# Reading a nanobody interface on Pseudomonas ribosomal protein L7/L12

The surface this nanobody covers on Pseudomonas ribosomal protein L7/L12 combines a beta strand, neighboring helices and the loops beside them. Every effect described here rests on how a computer model rates the interface, so structures and outcomes alike are predicted, not measured.

Target: MHSDNPNYASENNLYAVWLDSVGPDLIAVIAAVRELTGLPFGDAKALVESAPVAIATEISKDTADWAKARLEQARAQASVRPS

Starting nanobody: AVQLQASGGGFVQPGGSLRLSCAASGFFFDLFSMGWFRQAPGKEREFVSAIRPIGGTTYYADSVKGRFTISRDNSKNTVYLQMNSLRAEDTATYYCAALPNFGTYTVARMNYWGQGTQVTVSS

Numbering is sequential along each chain, with no antibody scheme. Changes are always in the binder, and each design is compared with the baseline, the best variant so far.

## 1. D30G/I54N/G103R

In CDR1, D30 grazes target I59 and T63. I54 in CDR2 rests on target L14, I59 and S60, and G103 in CDR3 has no steady partner. The predicted effect is negative. No reliable pose emerges to explain why, and the starting nanobody remains the baseline.

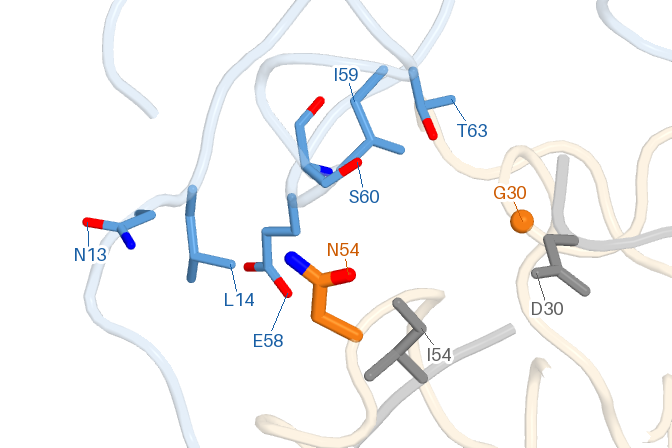
I54N and D30G near target L14, I59, S60 and T63, with old side chains gray, new ones orange and target residues blue. In every panel, a dashed line is a polar contact in that particular model; some don't hold up in repeat predictions, and the text doesn't count them.

## 2. D30G/P100L/G103R

The same changes at D30 and G103 now accompany one at P100, which brushes target T37 and L39 from CDR3. This is computed to be favorable and becomes the baseline.

L100 packs against target T37, and R103 forms a salt bridge with target E58. The pose shifts: binder F28 gains a backbone-to-backbone hydrogen bond with target L36, while binder N101 loses one with target T57. The advantage over design 1 comes from adding L100, keeping I54, or both.

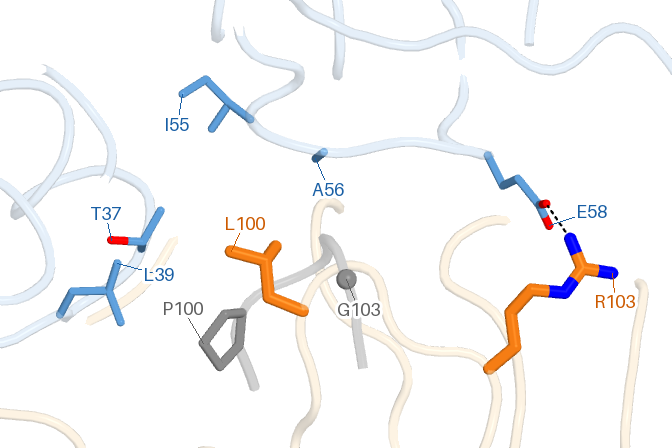
P100L and G103R with target T37, L39 and E58.

## 3. I54Y/N101I

I54 lies against target L14 and S60, while N101 in CDR3 hydrogen-bonds to the target backbone at I55 and T57. The variant is expected to be a far weaker binder and is dropped. Its placement is uncertain, but an isoleucine side chain cannot hydrogen-bond, which may contribute.

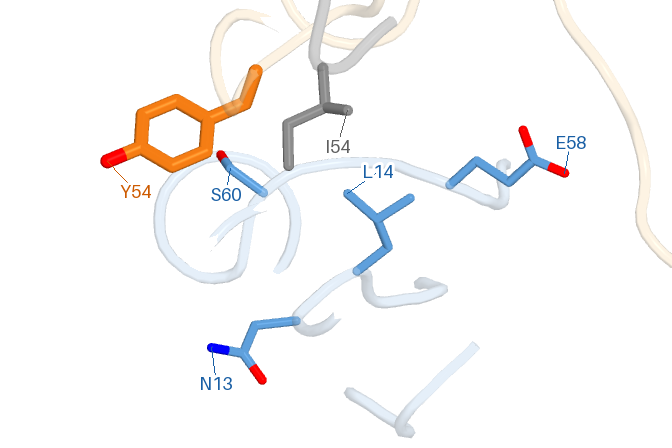
I54Y beside target N13, L14, E58 and S60.

## 4. I54G/T106S

This removes the side chain touching target L14 and S60, and alters T106, a CDR3 residue without a stable contact. The predicted effect is strongly negative, so the baseline stands.

G54 hardly reaches target S60, the pose moves, and binder R103 loses its salt bridge. S106 still has no partner, making the small, flexible glycine the likelier cause.

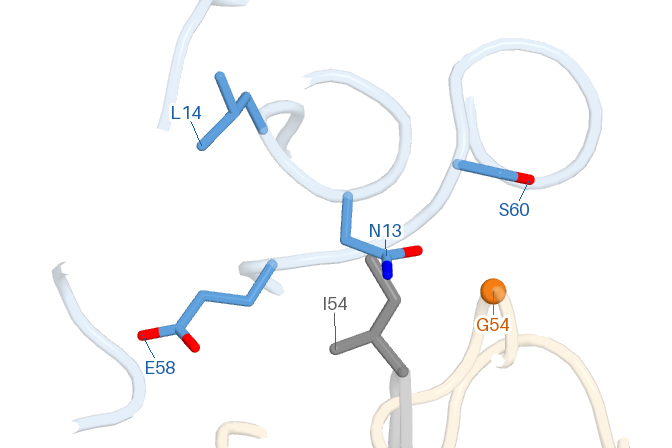
I54G with target L14, E58 and S60.

## 5. N101F/R103S/R109E

Within CDR3, N101 bonds to the target strand, R103 pairs with target E58, and R109 has no lasting contact in this baseline. Replacing them is expected to reduce affinity sharply, and nothing is kept. No dependable pose results, plausibly because both the amide and the positive charge facing the strand are gone.

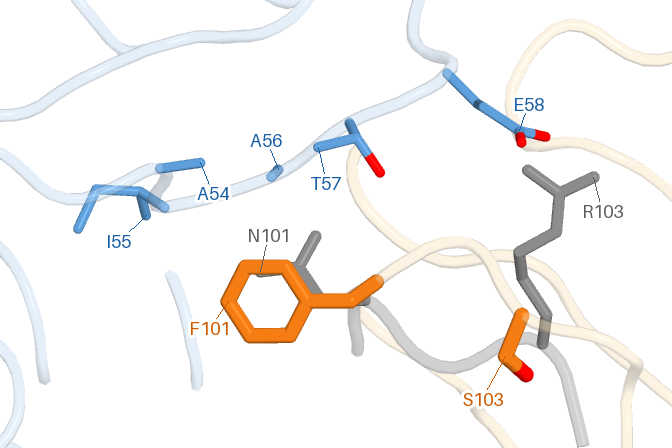
N101F and R103S along target A54 to E58.

## 6. I54N/F102G

I54 contacts target L14 and S60, whereas F102 in CDR3 has had no steady partner since design 2. The pair is computed to be highly favorable and becomes the baseline.

The binder repositions, with N54 against target S60 and G102 making no stable contact. Since I54N also appears in the unfavorable design 1, context probably matters. Glycine may let CDR3 settle better, but neither change is tested alone.

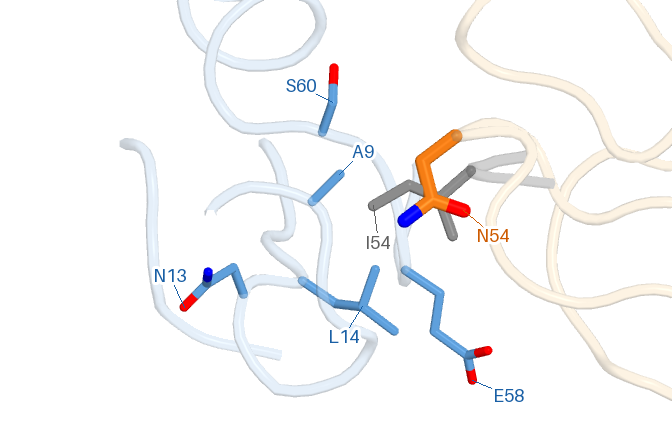
I54N near target N13, L14, E58 and S60.

## 7. F28I/R52Y

F28 in CDR1 covers the target's helical residues L36, T63 and W66, and R52 in CDR2 forms a salt bridge with target E58. These changes are expected to enhance affinity, and both carry forward.

I28 keeps the backbone bond to target L36 and packs against L36 and W66. Y52 lies on target L14 and E58, and binder L31 now reaches target I59. With binder R103 already balancing the glutamate, an aromatic ring may be more useful than another charge.

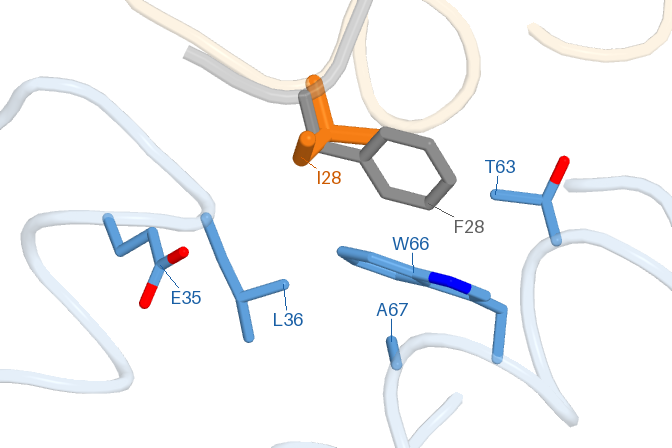
F28I among target L36, T63 and W66.

## 8. F32N/G102L

F32 in CDR1 leans on target T37, and G102 skims target T57. The computed result is very unfavorable, leaving design 7 as the baseline. The model cannot place this variant with confidence. Lost ring packing and added bulk in CDR3 are both possible causes.

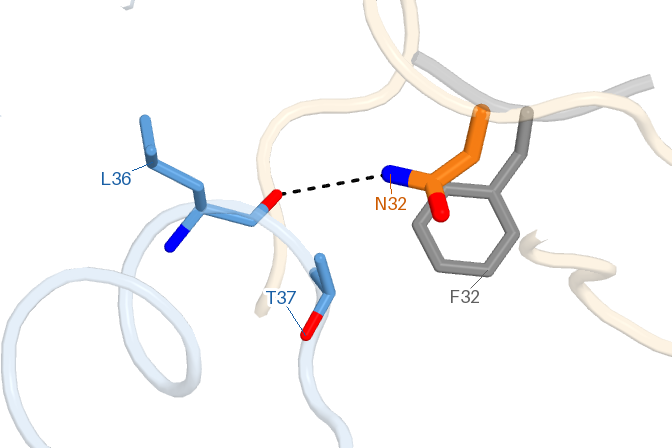
F32N next to target L36 and T37.

## 9. L31I/N54F/G102Y

L31 in CDR1 nestles among target L36, A56, I59 and T63. In this baseline, N54 hydrogen-bonds to the target backbone at N13 and E58, and G102 lies near target T57. A much weaker binder is expected, so the changes are discarded. There is no trustworthy pose, though aromatic rings may crowd sites that held small residues.

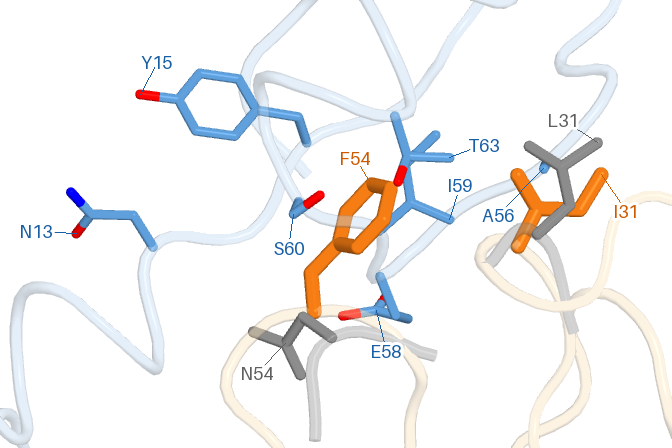
N54F and L31I laid onto the earlier design's pose, near target N13, A56, I59 and T63.

## 10. P53N/R103Y

P53 in CDR2 sits against target E58 and I59, and R103 pairs with the same glutamate. The predicted effect is strongly negative, and the baseline holds. The binding geometry is unresolved, but neutral tyrosine cannot replace the salt bridge, a likely part of the cost.

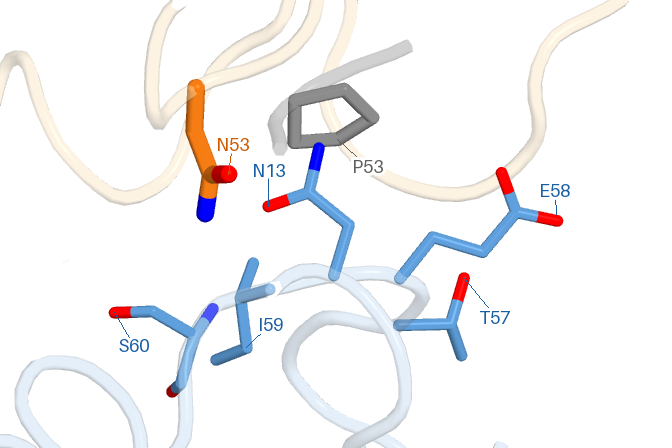
P53N beside target T57, E58 and I59.

## 11. P53Y/R103E

The same binder positions, both touching target E58, now take a ring and an acid. This is computed to be highly unfavorable and is set aside. Without a clear pose, one can only infer that E103 repels target E58 or that tyrosine fits poorly in the proline's place.

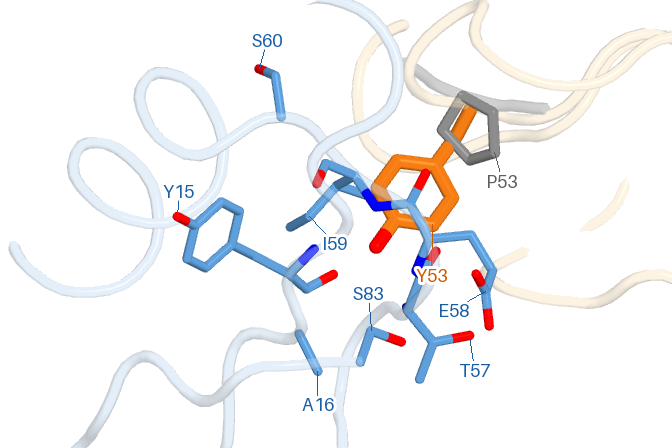
P53Y overlaid on the earlier design's pose, with target Y15, E58 and I59.

## 12. F32L/L100K/N101V

F32 and L100 both touch target T37, L100 also meets target A56, and N101 bonds to the backbone of target A54, I55 and T57. The changes are expected to reduce affinity greatly, and none is retained. No convincing pose is found. Valine lacks the amide, and lysine may put a charge where nonpolar packing suits better.

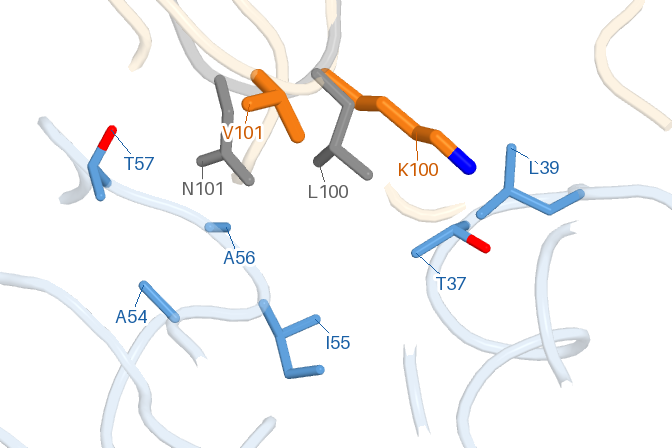
N101V and L100K laid onto the earlier design's pose, by target T37 and A54 to T57.

## 13. L31V/F32Y

L31 spans target L36, A56, I59 and T63, while F32 contacts target T37. A large negative effect is predicted, so the baseline stays.

V31 retains only target A56. Y32 adds a hydrogen bond to the backbone of target T37, but binder Y112 loses its bonds to target T37 and L39. Valine seems too short to bridge helices and strand, though the tyrosine may share the blame.

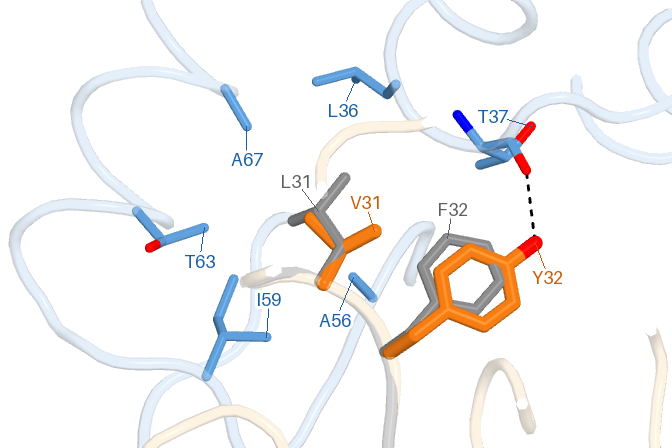
L31V and F32Y with target L36, T37, A56, I59 and T63.

## 14. P53N/R103K

P53 packs against target E58 and I59, and R103 supplies the salt bridge to E58. This variant is expected to be a weaker binder and is not adopted.

K103 preserves the bridge and N53 bonds to the backbone of target T57, but binder L31, Y52 and L100 each lose some packing. The penalty is milder than in design 10, which differs only at 103, suggesting that positive charge helps there.

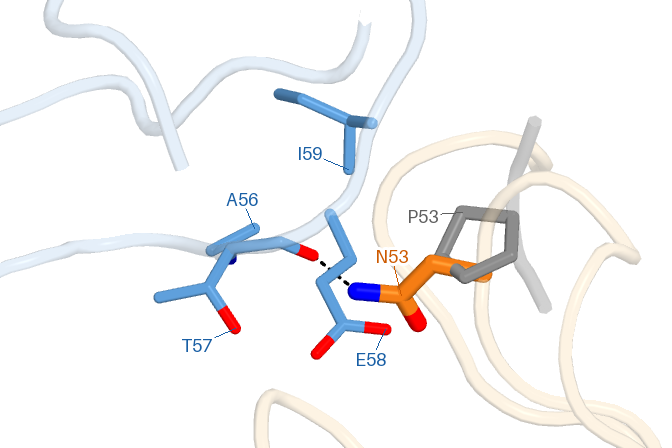
P53N along target A56 to I59.

## 15. F27L/Y52A/N101S

F27 in CDR1 touches target T37, Y52 covers target L14 and E58, and N101 bonds along the target strand. Shrinking them is computed to be very unfavorable, and the baseline is unchanged.

L27 loses steady contact, A52 keeps only target E58, and S101 merely grazes the strand. Binder I28 also loses its backbone bond. The smaller side chains probably fall short of their partners.

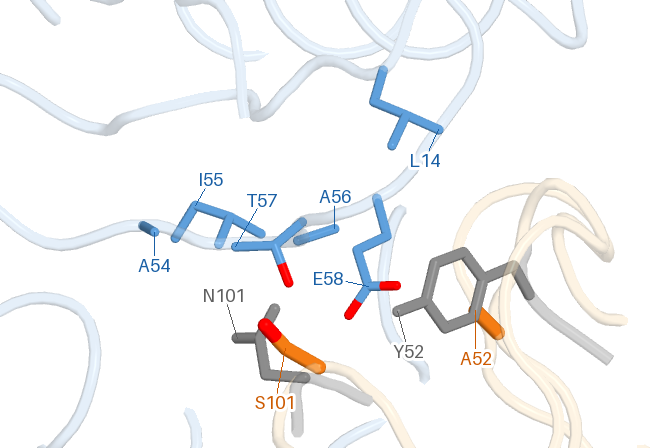
N101S and Y52A with target L14 and A54 to E58.

## 16. G26S/G56Y/N111L

G26 in CDR1 brushes target G38, G56 in CDR2 has no regular partner, and N111 in CDR3 just reaches target L39. The predicted effect is strongly negative, and the set is rejected. The pose is uncertain, and such light contacts do not explain the loss.

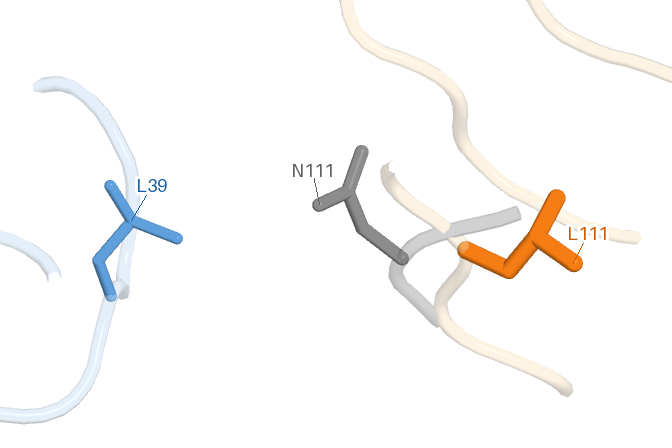
N111L placed on the earlier design's pose, beside target L39.

## 17. F32Y/G56H

F32 rests on target T37, while G56 makes no steady contact. A far weaker binder is expected, so neither change stays.

Y32 again bonds to the backbone of target T37, and H56 grazes target N12. Binder N54 loses its backbone bond to target E58 and its packing against I59. Replacing glycine may distort CDR2, although F32Y is also present in the unfavorable design 13.

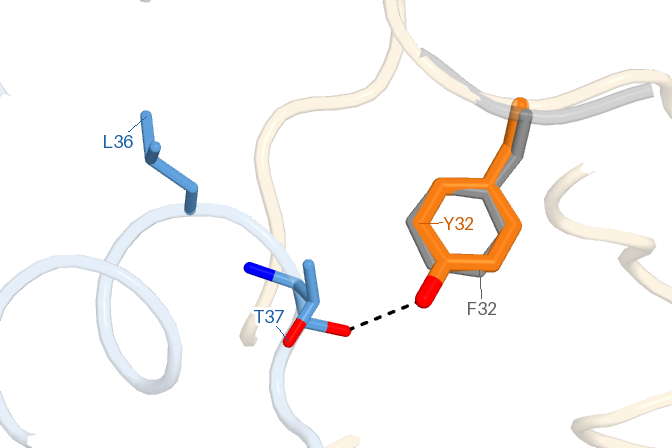
F32Y beside target L36 and T37.

## 18. G26D/N111R

G26 and N111 lightly touch target G38 and L39, respectively. The pair is expected to reduce affinity substantially and is not carried forward.

R111 packs against target L39 and gains a salt bridge with target D43, while D26 still only skims target G38. These contacts do not account for the result. CDR1 may need glycine's backbone freedom.

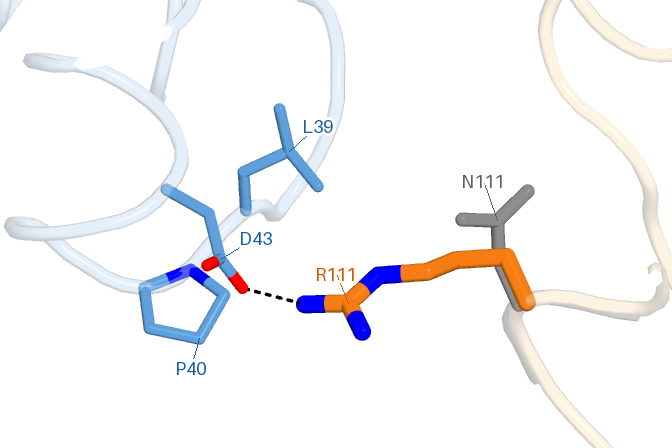
N111R with target L39, P40 and D43.

## What this target wants from a binder

Design 7 is the best overall, carrying F28I/D30G/R52Y/I54N/P100L/F102G/G103R. It has a confidently modelled interface and is expected to be a much stronger binder than the start.

Final nanobody: AVQLQASGGGFVQPGGSLRLSCAASGFIFGLFSMGWFRQAPGKEREFVSAIYPNGGTTYYADSVKGRFTISRDNSKNTVYLQMNSLRAEDTATYYCAALLNGRTYTVARMNYWGQGTQVTVSS

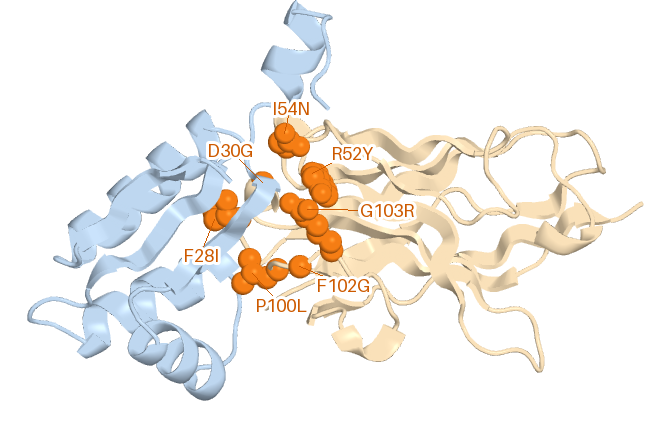
The whole final complex, with the target pale blue, the binder pale orange and side chains that differ from the start as orange spheres.

The predictions favor hydrophobic packing over the helices: binder I28 against target L36 and W66, binder L31 reaching across to the strand, and binder F27, F32 and L100 around target T37. Exposed target backbone suits polar partners, namely binder N101 along the strand, N54 at target N13 and E58, and Y112 at target T37 to L39. Around target E58, they favor packing from binder Y52 and P53 and a positive side chain at 103.

They disfavor variants that shorten binder L31, replace N101 or F32, lose the positive charge at 103, put glycine or an aromatic ring at 54, or replace the glycines at 26, 56 and 102. Because these changes come in groups, each preference is an inference. An added hydrogen bond or salt bridge does not by itself ensure a better prediction.